# Reshaping an antibody interface against an HMA domain

The target was an HMA domain-containing protein from Gemmatimonadota: MAEPKECGCHVRPLEPKAVPPDRATVTACLAVWGMGCPNCATRVRNALVGLQGVAATYVSLAPPIASVRYDPASVTESDLIAAVAGAAAGTSHEYWARILL

The starting binder was an antibody Fv: VH: EVQLQESGPSLVKPSQTLSLTCSVTGDSLTSKDISWIRKFPGNKLEYMGYISYSGNTYYHPSLKSRISITRDTSKNQHYLQLSSVTTEDTATYYCANLPRGYWGEGTLVTVSA VL: DIVLTQSPATLSVTPGDSVSLSCRASQSISSLLHWYQQKSHESPRLLIKYATTLVSGIPSRFSGSGSGTDFTLSINSVETEDFGMYFCQQRLELPLTFGGGTKLEIK

In silico complex, binder last:
């Protein structure tokens, strides 16, 4: 059996930007569509951690979700959704997110 | 060269199931995301849903009870089924890989008694 | 759903004219907007990705601008092959939605 094909360019995980430890943070859980392999999950994770004010991100392929801890004074839920959608730029993939209640 | 081609019946009776096939030729990348879009008379475009590289699906909420999008990766084919059709489902149906901008030629499906 | 409103509905021009087509979103979609051209009896053709990025193979007379809610497709010196329908599409969230289109026709 041939090795499974990569679903896009290889990506390296980025480090989260610093968020002062005394800032109030909240956690959002997002349903994510379109991730098909570990590179997709890393790409989505990188887009979320790249936002100023995101303290931590966890992305799972199964179930396809993202958990994001962030400073709501710096980052909105709309910013999270846009970051996931924008992570597909330059690839043959499409990603979308919706906030889970 | 990549080509997508829709096929299936051009006339469907009300209450029946519309079934379409999208065939990908000239490209062995069976893992591409495939979306289904329809264009109504009057040039209104509606995104119906998609199936991802990994087989995950999304369906437009207004169609969710009637739509099924599936695929056979060994045949490079994707399938659209829309059950319980009415004349309001008359449209030109496209399959597309939206990130690359590849669209099939479209197939007109008329729903009429 | 995010509504995209395109204006004008019809734009009549002479080849050589320069034109701008408008797309307005009902909420901010950042730069997550694509532009398509569709000629009679053809499938849509992707022109612009992410508001401003010209697709490879599309003539440089096409350009896109805007962010947030207001977006513009510009055609510098319209050529005869440019007549047809133009649609914008938001890609922020599902379901993806399209504008109602602008018809570019010969005067």
């Amino acid at each position: 059996m041939a090795e499974p094909k990569e679903c896009g360019c290889h990506v390296r995980p980025l480090e989260p930007k610093a968020v002062p430890p005394d800032r109030a943070t909240v956690t959002a859980c997002l349903a994510v569509w379109g991730m098909g392999c570990p590179n997709c999950a890393t790409r989505v994770r990188n887009a979320l951690v790249g936002l100023q004010g995101v303290a931590a991100t966890y992305v799972s392929l199964a179930p396809p979700i993202a958990s994001v801890r962030y400073d709501p004074a710096s980052v909105t839920e709309s910013d999270l959704i846009a970051a996931v959608a924008g992570a597909a730029a330059g690839t043959s993939h499409e990603y979308w997110a919706r906030i889970l209640l | 060269e990549v080509q997508l081609q829709e096929s299936g019946p051009s006339l469907v009776k009300p209450s029946q199931t519309l079934s379409l096939t999208c065939s990908v030729t000239g490209d062995s990348l069976t893992s591409k995301d495939i979306s289904w879009i329809r264009k109504f008379p009057g040039n209104k475009l509606e995104y119906m849903g998609y199936i991802s590289y990994s087989g995950n699906t999304y369906y437009h909420p207004s169609l969710k009870s009637r739509i099924s999008i599936t695929r056979d990766t060994s045949k490079n084919q994707h399938y659209l089924q829309l059950s319980s059709v009415t004349t309001e489902d008359t449209a030109t149906y496209y399959c597309a890989n939206l990130p690359r901008g590849y669209w099939g030629e479209g197939t007109l499906v008329t729903v009429s008694a | 759903d995010i509504v995209l409103t395109q204006s004008p509905a019809t734009l009549s021009v002479t080849p050589g004219d320069s034109v701008s087509l408008s797309c307005r979103a009902s909420q901010s979609i950042s730069s997550l907007l694509h532009w398509y051209q569709q000629k009679s009896h053809e499938s849509p053709r992707l022109l612009i990705k992410y508001a401003t990025t010209l697709v490879s193979g599309i003539p440089s007379r096409f350009s896109g601008s805007g962010s947030g809610t207001d977006f513009t497709l510009s055609i510098n010196s319209v050529e005869t092959e440019d007549f047809g329908m133009y649609f914008c599409q938001q890609r922020l969230e599902l379901p993806l939605t399209f504008g109602g289109g602008t018809k570019l026709e010969i005067k």

Every structure and binding change described here was predicted by a computational model, and none was measured. Binder residues are marked HC for the heavy chain or LC for the light chain, and are numbered sequentially along each chain, not by an antibody scheme.

The site combined strands, loops and a helix. The target's strands presented two tryptophans, W33 and W96, covered in the starting model by HC Y50, HC Y58, LC L94 and LC L96. A target helix offered I81, A82 and A85 to LC L32 and LC L92. The heavy chain also reached two target loops, one around G34 and G36 and another carrying S92, H93 and E94, whose acidic side chain formed a salt bridge with LC R91.

Each round made one or two replacements in the parent sequence, meaning the best design so far, and was compared with it.

## 1. HC S54->Y and HC R100->W

HC S54->Y with HC R100->W was evaluated for its effect on binding, and the predicted call was unfavorable. HC S54 had rested against target G36, and HC R100 against target S92. With both changed to aromatics, the model could not place the binder reliably. Large rings may have been hard to fit against these loops, though either replacement could have been responsible. The parent sequence was kept.

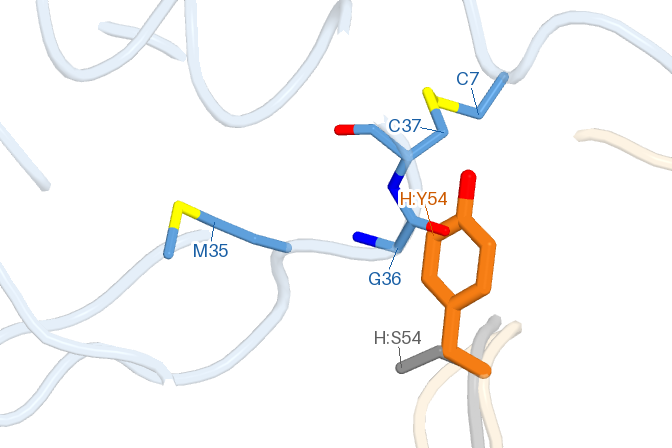
HC S54->Y laid onto the parent's pose, with the old side chain in gray, the new one in orange, and target C7, M35, G36 and C37 in blue. Only one of the repeated predictions is pictured each time, with dashes for its possible hydrogen bonds; a bond that most other predictions lack is treated as absent in the text.

## 2. HC P99->Y

HC P99->Y was scored, and the verdict was a large predicted loss. The proline had nestled against target S92, H93 and E94, while the tyrosine variant had no dependable pose. Proline is compact and restricts its backbone, so tyrosine may have both crowded the target loop and loosened the binder's own. It was discarded.

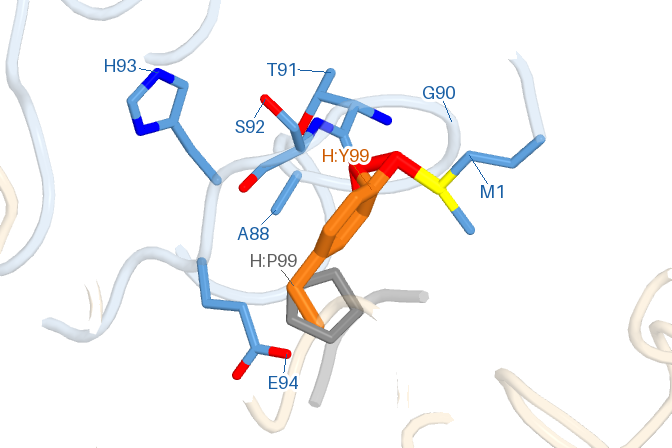
HC P99->Y beside target T91, S92, H93 and E94.

## 3. HC S35->E and HC S54->K

HC S35->E with HC S54->K was modelled as a probable impairment. HC S35 had only grazed target E94, and HC S54 had lain against target G36. The new binding geometry was uncertain. A glutamate near target E94 could have brought charge repulsion, but its effect could not be separated from that of the long lysine. Neither was retained.

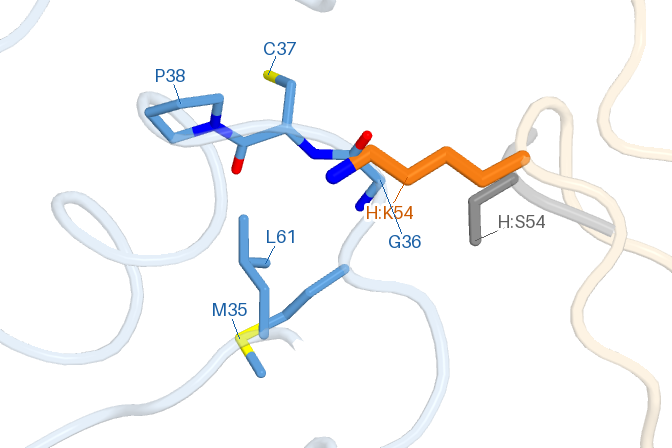
HC S54->K laid onto the parent's pose, near target M35, G36, C37 and P38.

## 4. HC P99->N

When HC P99->N was evaluated, the computed call was unfavorable. No trustworthy arrangement replaced the proline's fit against target S92, H93 and E94. Asparagine is much smaller than tyrosine, so bulk alone seemed unlikely to explain both results, and the shape or rigidity of the proline ring probably mattered. Proline stayed.

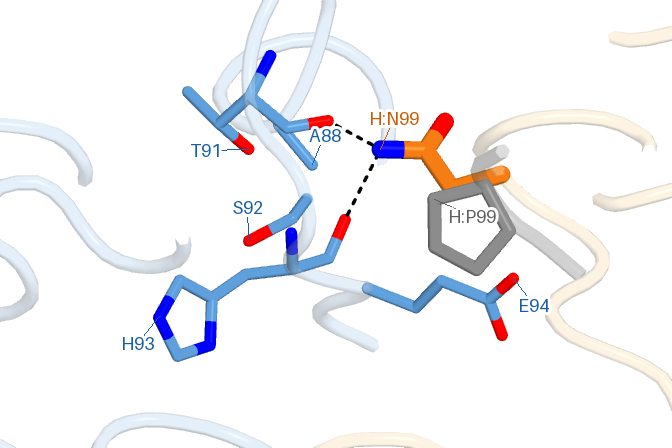
HC P99->N with target A88, T91, S92, H93 and E94.

## 5. HC K32->L and HC L98->N

Scoring HC K32->L with HC L98->N gave a neutral verdict for predicted binding. HC position 32 had no persistent target contact as either lysine or leucine, and HC position 98 just brushed target E94 before and after. Elsewhere, HC Y53 gained a hydrogen bond to the backbone of target G36, without a net benefit. Both replacements were apparently too peripheral to matter much, and the parent sequence was unchanged.

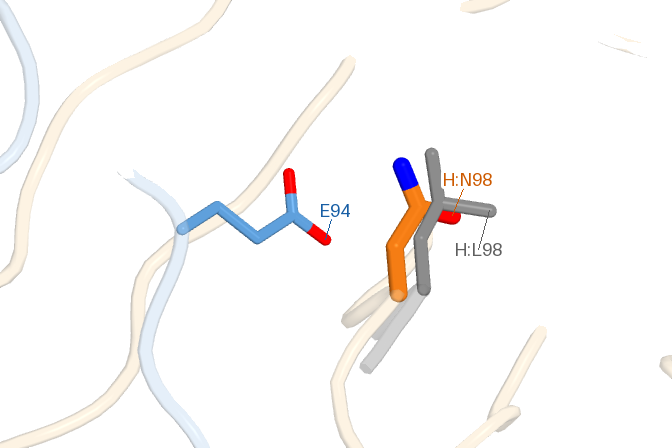
HC L98->N next to target E94.

## 6. HC Y53->A and LC Y50->L

HC Y53->A with LC Y50->L came out of the model as a probable impairment, and a large one. HC Y53 had spanned target C7, G36 and H93, while LC Y50 had covered target A89. The variant could not be positioned with confidence. Alanine cannot reach across several residues as a tyrosine ring can, making lost packing a plausible cause, although the LC replacement may also have contributed. Both tyrosines were kept.

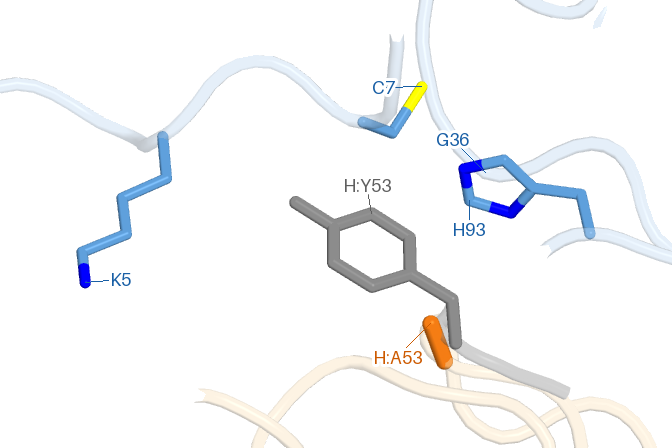
HC Y53->A laid onto the parent's pose, among target K5, C7, G36 and H93.

## 7. HC Y50->R and HC P99->E

HC Y50->R and HC P99->E were evaluated together, and the predicted call was strongly unfavorable. HC Y50 had touched both target tryptophans and hydrogen-bonded to the backbone of target G34, while HC P99 had supported the target's E94 loop. No convincing pose emerged. The pair removed the proline and put an acid near target E94, either of which might have been enough, so it said little about arginine alone. It was dropped.

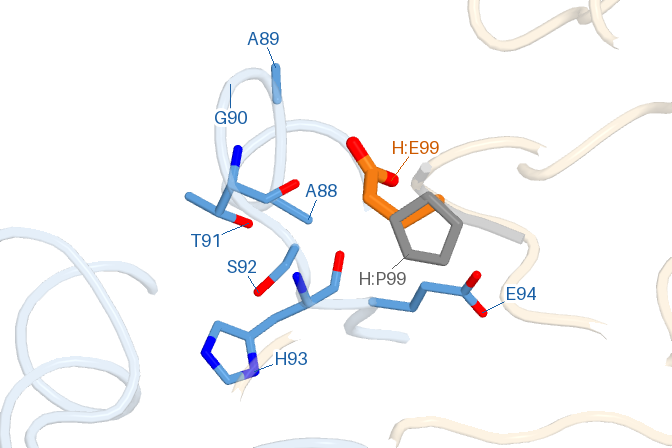
HC P99->E laid onto the parent's pose, along target residues A88 through E94.

## 8. HC L98->Y

For HC L98->Y, the verdict was a predicted loss. The leucine had made only glancing contact with target E94, and the variant's pose was unresolved, so the contacts did not explain the result. Since the smaller asparagine had been tolerated in round 5, there may simply have been too little room for a ring. Leucine remained.

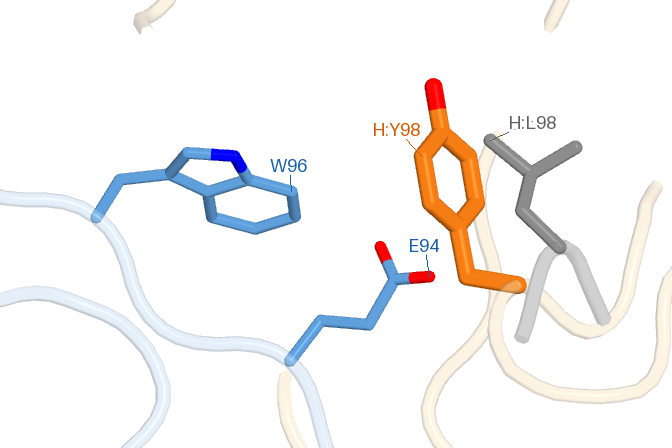
HC L98->Y near target E94 and W96.

## 9. HC S52->F and LC E93->N

HC S52->F with LC E93->N was computed to be a probable impairment of large size. HC S52 had held no lasting target contact, and LC E93 had only skimmed target W96. The model found no reliable placement for the variant. With so little contact to lose, crowding by phenylalanine near target W33 was one possible cause, and removal of the LC charge another. The parent sequence stood.

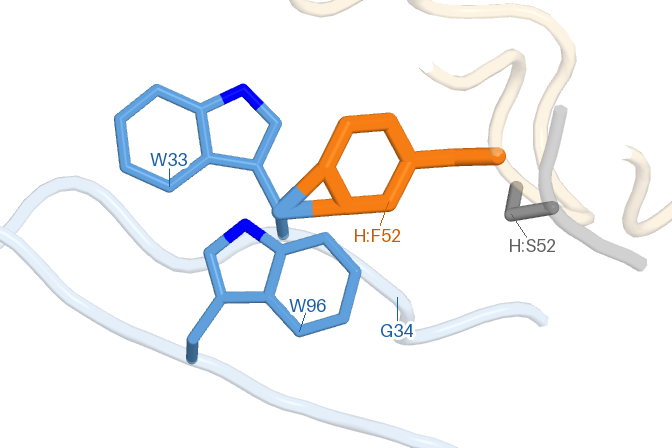
HC S52->F with target W33, G34 and W96.

## 10. HC Y50->L and LC L92->F

HC Y50->L with LC L92->F was evaluated, and the predicted call was strongly favorable. HC L50 still met target W33 and W96, though it gave up the tyrosine's hydrogen bond to target G34. LC F92 kept the leucine's contacts with target I81 and A82 and extended along the helix to S78.

Nearby, HC S52 settled against target W33, and HC Y53 gained a hydrogen bond to the backbone of target G36. HC S54 lost its packing on target G36, as did LC L94 on target W33. Broader coverage of the helix and less bulk beside the tryptophans could each have helped. Both replacements entered the parent sequence.

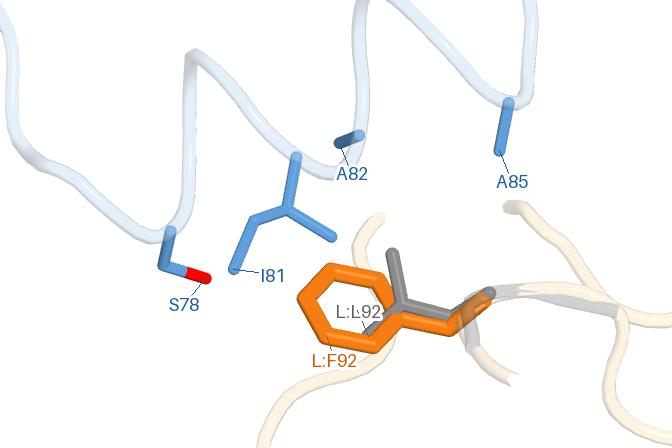
LC L92->F beside target S78, I81, A82 and A85.

## 11. HC S35->H and HC N56->Q

HC S35->H and HC N56->Q were scored together, and the verdict was a predicted gain. Where HC S35 had scarcely reached target E94, histidine hydrogen-bonded to it. HC Q56, one methylene longer than the asparagine that had brushed target W33, lay against that residue and hydrogen-bonded to the backbone of target G34.

LC R91 added packing on target W96 and a hydrogen bond to the backbone of target A85, and LC L94 regained target W33. In exchange, HC D33 and HC N97 lost hydrogen bonds to the target backbone at E94 and S92 respectively, and HC R100 came away from target S92. Longer polar side chains seemed to have bridged gaps, though their separate contributions were unknown. Both were carried forward.

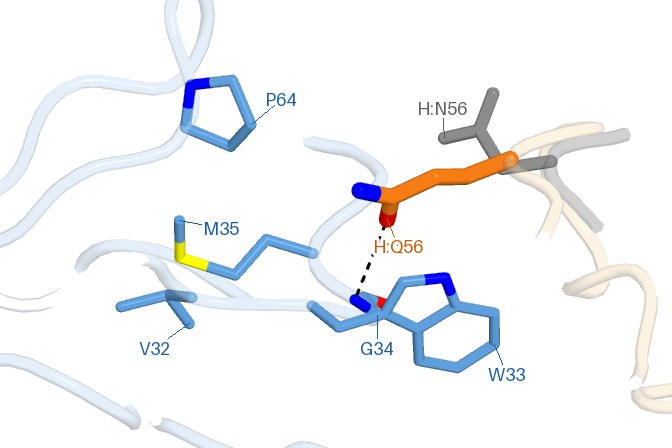
HC N56->Q with target V32, W33, G34, M35 and P64.

## 12. HC Y58->K

HC Y58->K was a probable impairment in the model. Lysine still lay against target W33, but HC Q56 lost its hydrogen bond to target G34, and LC F92 its contact with target A82. New contacts from HC K32, HC D33 and HC L50, to target S92, E94 and W96 respectively, did not compensate. A flexible, charged chain may have supported the surrounding interface less well than a flat ring. Tyrosine was retained.

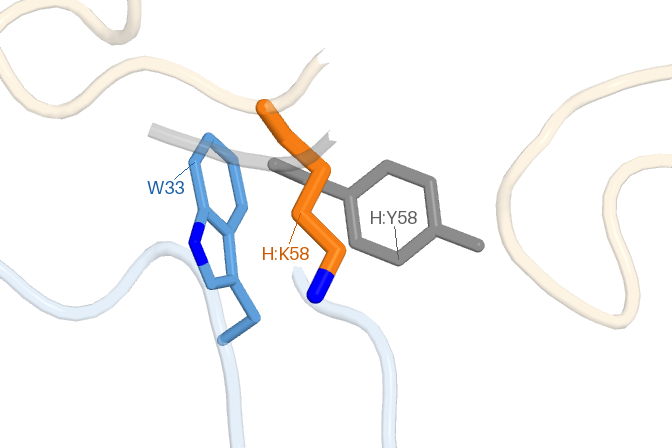
HC Y58->K next to target W33.

## 13. HC D33->W and HC S54->D

Evaluating HC D33->W with HC S54->D gave a strongly unfavorable prediction. HC D33 had sat close to the like charge of target E94. Tryptophan removed that pairing, touched target G34, H93 and E94, and even hydrogen-bonded to E94. HC position 54 went from grazing target M35 and G36 to grazing M35 alone. HC L50 gained contact with target W96, while HC Q56 lost its bond to target G34.

These contacts did not readily explain so large a drop. The lost bond, strain from the tryptophan or a poorly placed aspartate may have contributed. Both replacements were rejected.

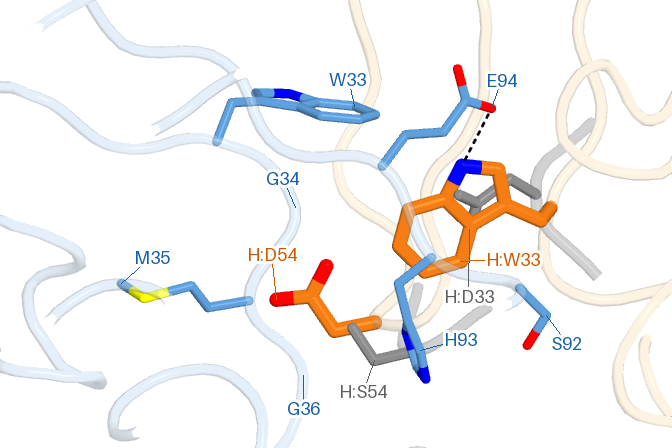
HC D33->W and HC S54->D with target W33 through G36 and S92 through E94.

## 14. HC L50->S

HC L50->S was scored, and the verdict was a predicted gain. Serine touched target W33 as leucine had. Around it, HC D33 and HC H35 now also packed against target W33, and HC D33 against target E94. HC Y58 lost its contact with target W33, and LC R91 its salt bridge to target E94. The smaller side chain probably let its neighbors close in on the tryptophan, outweighing those losses. Serine joined the parent sequence.

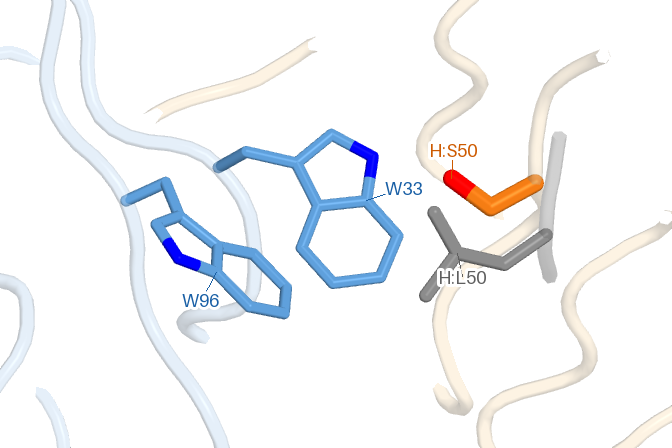
HC L50->S with target W33 and W96.

## 15. HC Q56->Y and HC L98->N

HC Q56->Y with HC L98->N was modelled as a probable impairment, by a wide margin. HC Q56 had hydrogen-bonded to the backbone of target V32 and G34, packed against target W33 and bonded to it through its own backbone. HC L98 had hardly met target E94. The variant had no credible pose. Because HC L98->N had been tolerated in round 5, albeit in another background, losing the glutamine's network was the likelier cause. Neither replacement was kept.

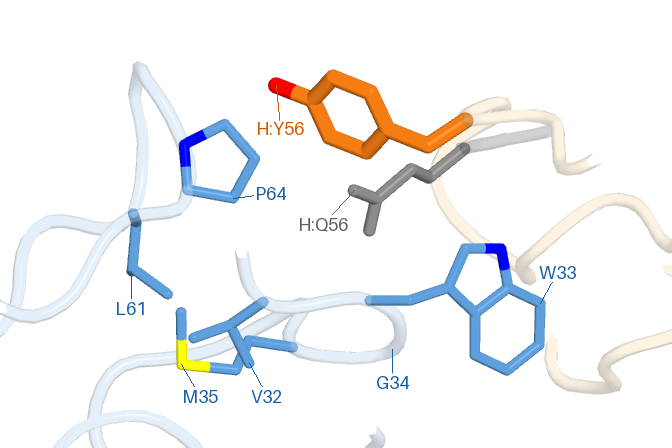
HC Q56->Y laid onto the parent's pose, near target V32, W33, G34 and M35.

## The final design and what the target wanted

The best design came from round 14: VH: EVQLQESGPSLVKPSQTLSLTCSVTGDSLTSKDIHWIRKFPGNKLEYMGSISYSGQTYYHPSLKSRISITRDTSKNQHYLQLSSVTTEDTATYYCANLPRGYWGEGTLVTVSA VL: DIVLTQSPATLSVTPGDSVSLSCRASQSISSLLHWYQQKSHESPRLLIKYATTLVSGIPSRFSGSGSGTDFTLSINSVETEDFGMYFCQQRFELPLTFGGGTKLEIK

It differed from the start by HC S35->H, HC Y50->S, HC N56->Q and LC L92->F. It was predicted to bind far better, with a confidently modelled interface.

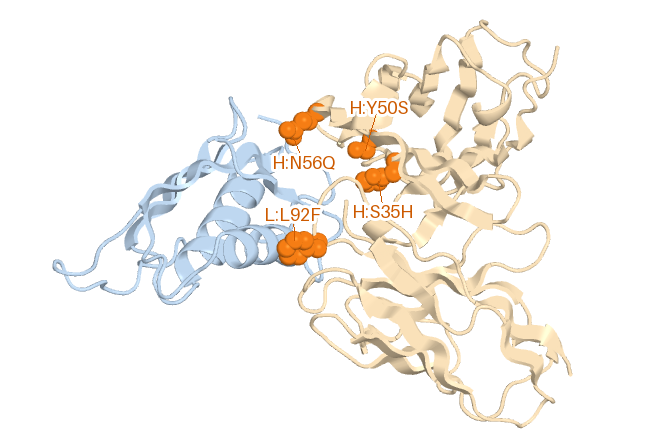
The final complex, with the target in pale blue, the binder in pale orange and the side chains that differ from the start as orange spheres.

The predictions favored a binder that made room for target W33 and surrounded it. That meant a small residue at HC 50, serine retained at HC 52, and polar side chains long enough to reach their partners: histidine at HC 35 for target E94, and glutamine at HC 56 for the target backbone at V32 and G34. On the light chain they favored hydrophobic coverage, with LC F92 and LC L32 on the target helix and LC L94 and LC L96 joining LC R91 around target W96. The support for HC H35, HC Q56 and LC F92 came from paired replacements.

The predictions also favored keeping proline at HC 99 against the target's E94 loop and tyrosine at HC 58, and, less certainly, the tyrosines at HC 53 and LC 50. The main thing to avoid was new aromatic bulk in the heavy-chain loops: every variant that added it, at HC 33, 52, 54, 56, 98, 99 or 100, fared worse, as did those adding charge at HC 35, 50, 54, 58 or 99, though most carried a second replacement. In these models, a close fit around the tryptophans and well-placed hydrogen bonds appeared to matter more than extra contact alone.